Target, phage gp6-like head-tail connector protein: MMSVYEAVVARLATLGYTSTEADRVSLEYLIPKCELDILANINHRELPDGLFYTLVEMAAGQFLFNKKAAGDLEGFDFDSPVKSITEGDISVTFAGASDGSSSAESRFDALLDRMMHPPESTLARFRRLRW
Starting minibinder, 88 residues: SSAEEEAVMRELMALVAAEAGSRQRRIAFYAAAFVLLKYFGPRAYRRFKREYRRWRRRNGGDDDDDDDDEDDEEFEALIAYLYRRLRQ

Co-folded model of the target and the binder:
Amino acid sequence: MMSVYEAVVARLATLGYTSTEADRVSLEYLIPKCELDILANINHRELPDGLFYTLVEMAAGQFLFNKKAAGDLEGFDFDSPVKSITEGDISVTFAGASDGSSSAESRFDALLDRMMHPPESTLARFRRLRW
Amino acid sequence: SSAEEEAVMRELMALVAAEAGSRQRRIAFYAAAFVLLKYFGPRAYRRFKREYRRWRRRNGGDDDDDDDDEDDEEFEALIAYLYRRLRQ
Repeated sequence: MMSVYEAVVARLATLGYTSTEADRVSLEYLIPKCELDILANINHRELPDGLFYTLVEMAAGQFLFNKKAAGDLEGFDFDSPVKSITEGDISVTFAGASDGSSSAESRFDALLDRMMHPPESTLARFRRLRW
Repeated sequence: SSAEEEAVMRELMALVAAEAGSRQRRIAFYAAAFVLLKYFGPRAYRRFKREYRRWRRRNGGDDDDDDDDEDDEEFEALIAYLYRRLRQ
């Protein structure tokens, strides 16, 4: 069975990011952070199996967002993560995308935003009422 | 090592301090504390909790009056769940 950590590393690789040992503390921190956020949101004490990949997406997205914000994604290919799914997955229509810096980087930012914020409908299916 | 533990603790405290909002910071705190528990054991976990409370008193303890004790019990239970899963 694949651990959450292994799944996050694999997801980052599909987005074109090869994690290193220097990333370990950040990744190890973000996984429980995202999981605790999900569990508190849905009022559960254990992560439902149906939210495994939701957790993986959140952690991977947040990690790349933090790396980008810190200036640590220099040389990163922003086209790679969205080349196969841009038309079908997310179509960012924000006006900022039209200013000439909009292409791959703006679509990448939109992808990360979607990864970090699971749809409410996805979470609500598992939400428990308070005891 | 002690130097490694200090560096990790400093990095985690910075991540926690960067969170806006008391709920998100509490979640970040327990995530960071869990990392220290995992890598360095219960003493590091308890030390981080003391350092966080000290940091919070210096930087804005007024946000601290909401039903924190009940939330702490809930998050401690979630930490126990995470730790059990890690050890399986």

Every structure and every binding call here came out of a computer model; none was measured.

## Mutant 1: E11->P and L82->V

The starting design was the first running best, and this mutant changed it in two places. E11, in the binder's helix 1, lay against V25 of the target. L82, in the binder's helix 4, packed against the target's E35 and L36. The replacements were E11->P and L82->V.

Predicted binding was greatly reduced, so the starting design remained the running best. P11 lost the contact with V25. V82 kept E35 and L36 and even added the target's P32, while the neighbouring L86 picked up V4, I31 and P32. The likeliest culprit is proline, which fits poorly inside a helix, but the two replacements were not separated.

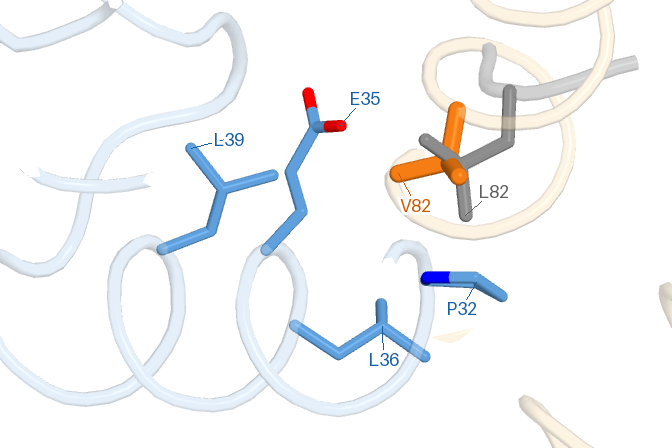
Close-up of L82->V in the binder, with the old side chain in gray, the new one in orange and target residues P32, E35, L36 and L39 in blue. The close-ups each come from a single predicted structure, whose polar contacts are dashed; only those that persist from model to model count as bonds in the text.

## Mutant 2: A28->F and E74->Y

Again the starting design was the parent. A28, in helix 2 of the binder, packed on the target's Y29 and K33. E74, in helix 4, had no lasting contact with the target. The replacements were A28->F and E74->Y.

The model called predicted binding reduced, and the running best did not change. F28 still touched Y29 and K33. The side chain of Y74 formed hydrogen bonds to the target's backbone at L39 and H44 and packed on A40. Meanwhile, the salt bridge between the binder's E19 and the target's K33 disappeared. Perhaps the large phenylalanine ring crowded a place that had held a small alanine; new contacts at position 74 did not make up the difference.

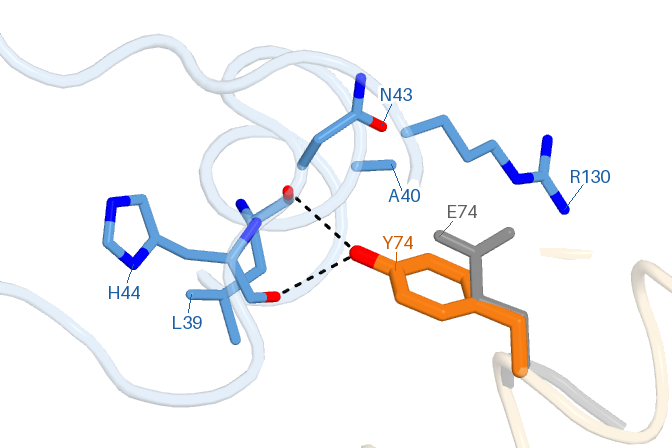
Close-up of E74->Y in the binder, with target residues L39, A40, N43, H44 and R130.

## Mutant 3: Q24->R and A31->V

Two helix 2 positions changed here, still on the starting design. Q24 made only glancing contact with the target's K33 and D37. A31 was more involved, packing on Y29, P32 and K33. The replacements were Q24->R and A31->V.

Predicted binding fell a long way, leaving the running best as it was. At the two edited positions the contacts looked much the same as before. The shifts were elsewhere: the binder's F34 let go of P32, L78 let go of L39, and Y81 exchanged its hydrogen bond to the backbone of L47 for one to E35. Valine is bulkier than alanine, and its extra size may have disturbed a close fit at position 31, though Q24->R could have contributed.

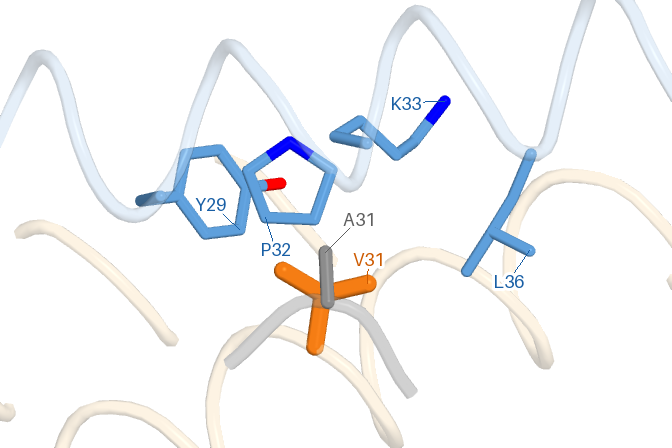
Close-up of A31->V in the binder, with target residues Y29, P32, K33 and L36.

## Mutant 4: I27->R and A28->G

This mutant replaced two neighbours in helix 2 of the starting design. I27 packed on the target's K33 and D37, and A28 packed on Y29 and K33. The replacements were I27->R and A28->G.

Here predicted binding was improved, and this mutant became the running best, carrying both R27 and G28 forward. R27 packed on K33, L36, D37 and A40 and formed a salt bridge with D37. G28 had only slight contact with Y29 and K33. Nearby, the binder's E19 gained a hydrogen bond to Y29, and Q24 gained one to K33. Arginine's positive charge is a natural partner for the acidic D37, but the contacts alone cannot say whether that, or the smaller residue at 28, brought the gain.

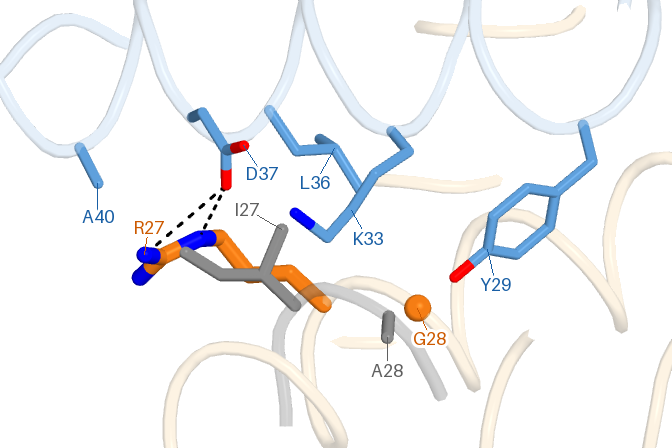
Close-up of I27->R and A28->G in the binder, with target residues Y29, K33, L36, D37 and A40.

## Mutant 5: E11->Q and F29->L

From the new running best, the next mutant returned to position 11 in helix 1, where the binder's E11 packed on the target's V25. Its second site, F29 in helix 2, had no lasting contact with the target. The replacements were E11->Q and F29->L.

Predicted binding was essentially unchanged, so neither replacement was carried forward. Q11 still packed on V25, and L29 still stood clear of the target. Glutamine is close to glutamate in size but has no charge, which suggests that the negative charge at position 11 mattered little.

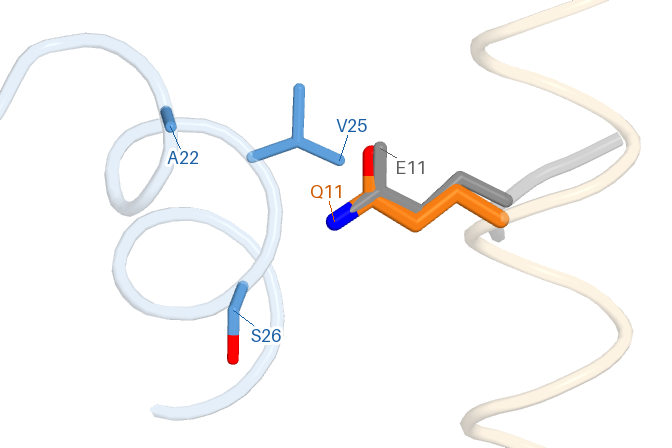
Close-up of E11->Q in the binder, with target residues A22, V25 and S26.

## Mutant 6: E19->F and L86->V

E19 sits in the loop between the binder's first two helices. In the running best it packed on the target's K33, formed a salt bridge with it and hydrogen-bonded to Y29. L86, near the end of helix 4, packed on V4, I31 and P32. The replacements were E19->F and L86->V.

A large loss followed: predicted binding was much reduced, and the running best stayed in place. F19 still packed on K33 but had neither the salt bridge nor the hydrogen bond. V86 had no lasting contact with the target at all. Phenylalanine has no charge to offer a lysine, and valine is smaller than leucine, so either loss, or both, may lie behind the result.

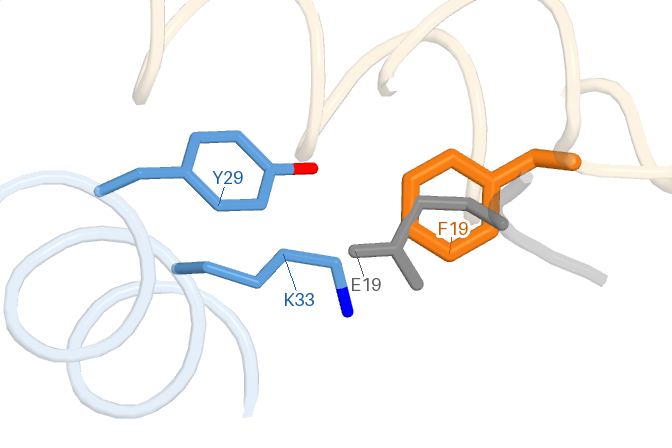
Close-up of E19->F in the binder, with target residues Y29 and K33.

## Mutant 7: E19->R and F34->L

Position 19 changed again, this time alongside helix 2. In the running best, the binder's E19 held K33 through packing and a salt bridge and hydrogen-bonded to Y29, while F34 packed on the target's P32. The replacements were E19->R and F34->L.

The running best survived this comparison as well, because predicted binding was greatly reduced. The model could not place this mutant on the target with any certainty, so there are no new contacts to interpret. One plausible cause is charge: an arginine at 19 would face the target's K33, positive against positive. The contribution of F34->L remains unknown.

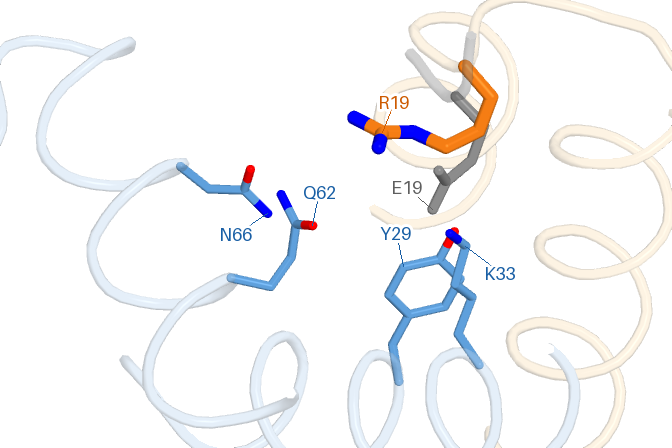
Close-up of E19->R in the binder, with target residues Y29, K33, Q62 and N66.

## Mutant 8: L12->W and F34->G

L12, in helix 1 of the binder, packed on V25 and Y29 of the target. F34, in helix 2, packed on P32. The replacements were L12->W and F34->G, one adding bulk and the other removing a whole side chain.

Predicted binding was reduced by a wide margin, and the running best held. Once more the model gave no trustworthy placement, so the contacts cannot be compared. Size is the simplest explanation: tryptophan may be too large for the space leucine filled, and glycine has no side chain to set against P32. Which of the two did more harm is not known.

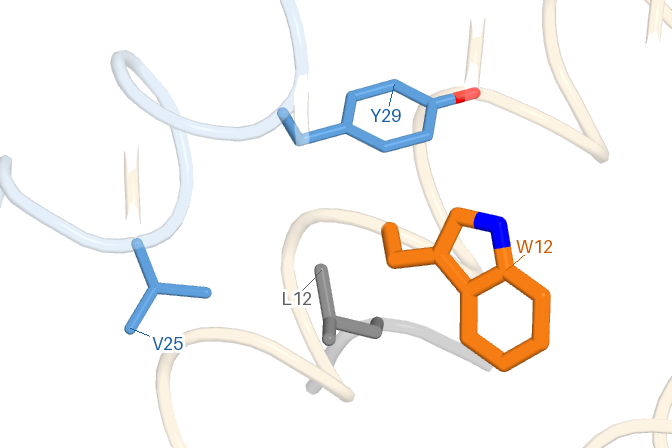
Close-up of L12->W in the binder, laid onto the earlier design's pose, with target residues V25 and Y29.

## Mutant 9: R27->D and A31->D

Both sites were in helix 2 of the running best. R27 packed on the target's K33, L36, D37 and A40 and formed a salt bridge with D37. A31 packed on Y29, P32 and K33. The replacements were R27->D and A31->D, which put two acids on this face of the helix.

The outcome was a large drop in predicted binding, with no change to the running best. The model again found no placement it could stand behind. An aspartate at 27 would set negative charge near the target's own D37, a likely source of trouble, but A31->D also put a charge where a small nonpolar residue had been.

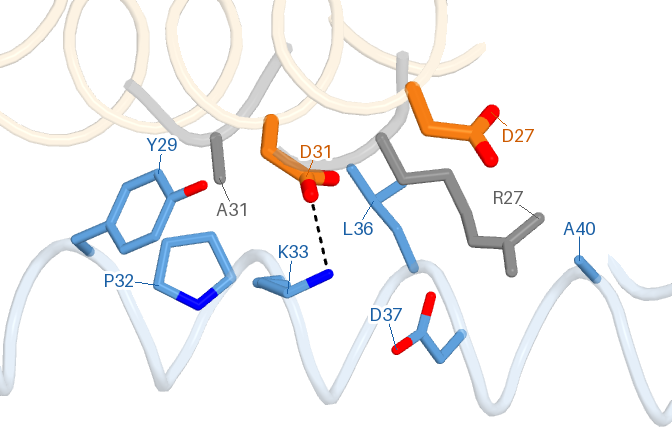
Close-up of R27->D and A31->D in the binder, with target residues Y29, P32, K33, L36, D37 and A40.

## Mutant 10: Q24->K and R27->V

Position 27 came up again. In the running best, the binder's R27 packed on K33, L36, D37 and A40 and bridged to D37, while Q24 hydrogen-bonded to K33. The replacements were Q24->K and R27->V.

Little separated this mutant from its parent: predicted binding was about unchanged, and the running best kept Q24 and R27. V27 packed on K33 and L36 but lost D37 and A40, and K24 only grazed K33. In helix 4, F75 gained contact with L36, L78 with L39, and L82 with E35. The salt bridge to D37 therefore looks dispensable, perhaps because a nonpolar side chain can use L36 instead.

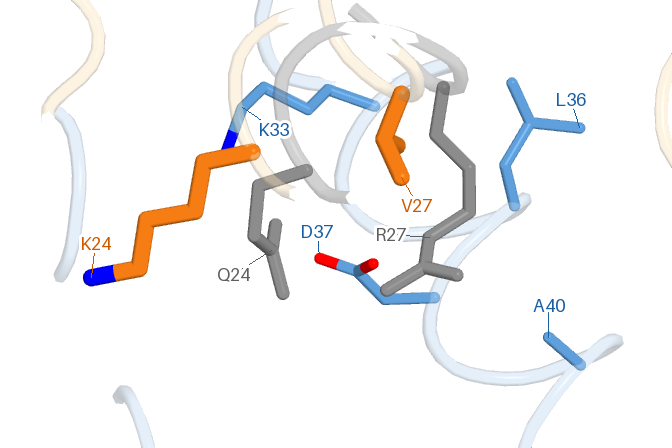
Close-up of R27->V and Q24->K in the binder, with target residues K33, L36, D37 and A40.

## Mutant 11: Y39->R and L78->Q

Y39, toward the end of helix 2, packed on the target's E28 and hydrogen-bonded to it. L78, in helix 4, only brushed L36. The replacements were Y39->R and L78->Q.

This time predicted binding was improved, and the running best now carried R39 and Q78 along with R27 and G28. R39 formed a salt bridge with E28, while the one that the binder's K38 had made to the same residue was lost. Q78 touched L36 as lightly as leucine had. A positive side chain suits the acidic E28, which may account for the gain, although L78->Q was never tested alone.

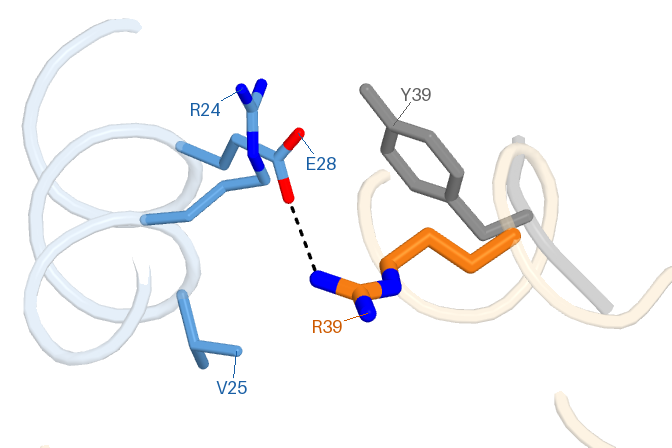
Close-up of Y39->R in the binder, with target residues R24, V25 and E28.

## Mutant 12: E11->Q and L15->Q

Two helix 1 residues changed in the updated running best. The binder's E11 packed on V25 of the target, and L15 packed on Y29. The replacements were E11->Q and L15->Q.

The model saw predicted binding as roughly unchanged, and the running best stayed put. Q11 kept V25 and added a hydrogen bond to S26, and Q15 still packed on Y29. Farther away, the binder's R85 lost its contact with L47. It seems that the polar glutamine can still lie against Y29, so position 15 may not strictly need a nonpolar residue.

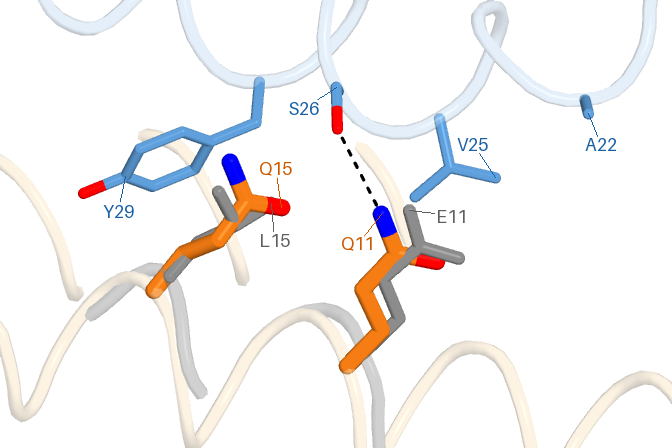
Close-up of E11->Q and L15->Q in the binder, with target residues A22, V25, S26 and Y29.

## Mutant 13: E19->Y and Y81->F

In the running best, the binder's E19 packed on and bridged to K33 and hydrogen-bonded to Y29. Y81, in helix 4, packed on E35, L39 and E46, with hydrogen bonds to E35 and to the backbone of L47. The replacements were E19->Y and Y81->F.

Predicted binding was strongly reduced, so the running best was kept. Y19 retained only its packing on K33. F81 retained only E46, and both of its hydrogen bonds were gone. The binder's V16 also lost Y29, and L86 lost I31 and P32. Phenylalanine lacks tyrosine's hydroxyl, and tyrosine lacks glutamate's charge, so polar contacts probably went missing at both sites; their separate costs are unknown.

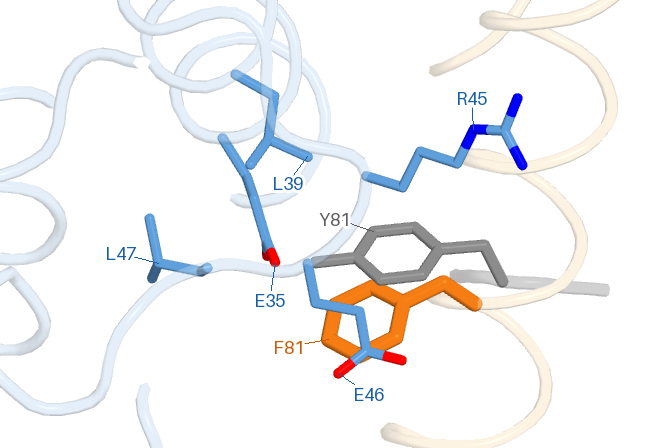
Close-up of Y81->F in the binder, with target residues E35, L39, R45, E46 and L47.

## Mutant 14: E11->Q and R46->E

Position 11 returned with a different partner. The binder's E11 packed on the target's V25, while the binder's R46, in helix 3, had no lasting contact with the target. The replacements were E11->Q and R46->E.

No clear difference emerged: predicted binding was about unchanged, and the running best was not replaced. Q11 packed on V25 as before, and E46 of the binder stayed away from the target. Reversing a charge that far from the interface would be expected to matter little.

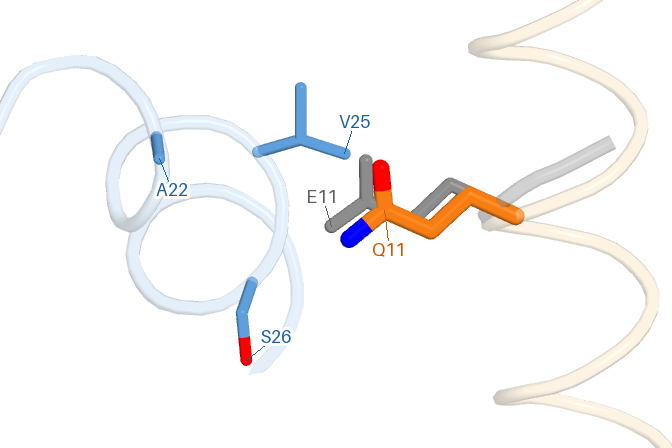
Close-up of E11->Q in the binder, with target residues A22, V25 and S26.

## Mutant 15: A32->F and L82->V

A32, in helix 2 of the binder, packed on Y29. L82, in helix 4, packed on P32 and L36 in the running best. The replacements were A32->F and L82->V.

Predicted binding dropped sharply, and the running best was retained. F32 made only faint contact with Y29, despite its size. V82 held P32 and L36 and added E35, but the binder's Y81 and R85 both lost packing on E35, and Y81 lost its hydrogen bond there too. Phenylalanine was probably too big for alanine's place beside the target, though the change at 82 may have added to the loss.

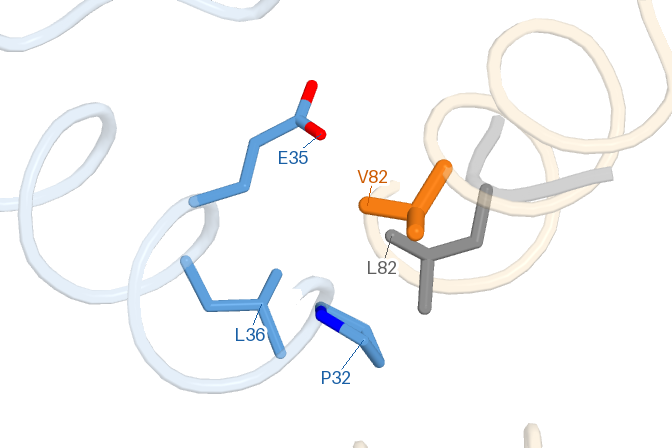
Close-up of L82->V in the binder, with target residues P32, E35 and L36.

## Mutant 16: Y45->V and Y52->F

Both sites were in helix 3, and neither of the binder's tyrosines there had a lasting contact with the target. The replacements were Y45->V and Y52->F.

Predicted binding was again about unchanged, and the running best stood. V45 and F52 made no lasting contact either, which fits a helix that sits away from the target.

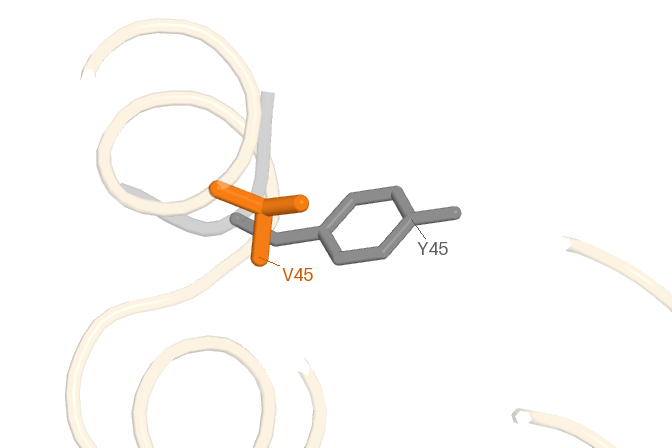
Close-up of Y45->V in the binder, where no target residue is close enough to be drawn.

## The design that stood at the end

The overall best was mutant 11, which differs from the starting design by I27->R, A28->G, Y39->R and L78->Q. Its predicted binding was better than the starting design's.

Final design: SSAEEEAVMRELMALVAAEAGSRQRRRGFYAAAFVLLKRFGPRAYRRFKREYRRWRRRNGGDDDDDDDDEDDEEFEAQIAYLYRRLRQ

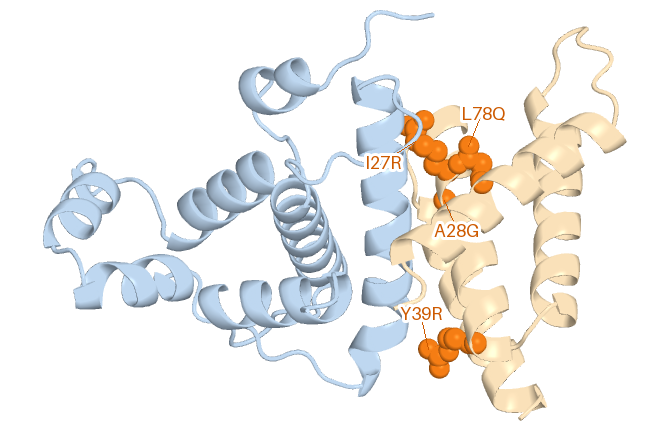
The whole final complex, with the target in pale blue, the binder in pale orange and the side chains that differ from the start as orange spheres.

## What this target wants from a binder

The predictions favor a binder that lays helices 1, 2 and 4 against the target. In helix 1, L12 and L15 cover V25 and Y29. The predictions favor keeping leucine at 12, since tryptophan appeared in a failing pair, while 15 accepted glutamine. Position 11 took glutamine three times without penalty, but proline there came with a large loss.

In the loop, the favored residue at 19 is glutamate, facing the target's K33. Phenylalanine, arginine and tyrosine all accompanied large losses, each with a second replacement that may share the blame.

Along helix 2, small residues are favored at 28, 31 and 32, close to Y29. Larger ones did poorly at all three, always in pairs. Position 27 accepted arginine or valine, whereas aspartate near D37 is best avoided. Arginine at 39 is a sensible match for E28, and phenylalanine at 34 is worth keeping against P32.

In helix 4, the predictions lean toward tyrosine at 81 and leucine at 82 and 86, though no replacement there was tested alone. R85, which pairs with E35, was never varied. Changes facing away from the target, as in helix 3, made little difference to predicted binding.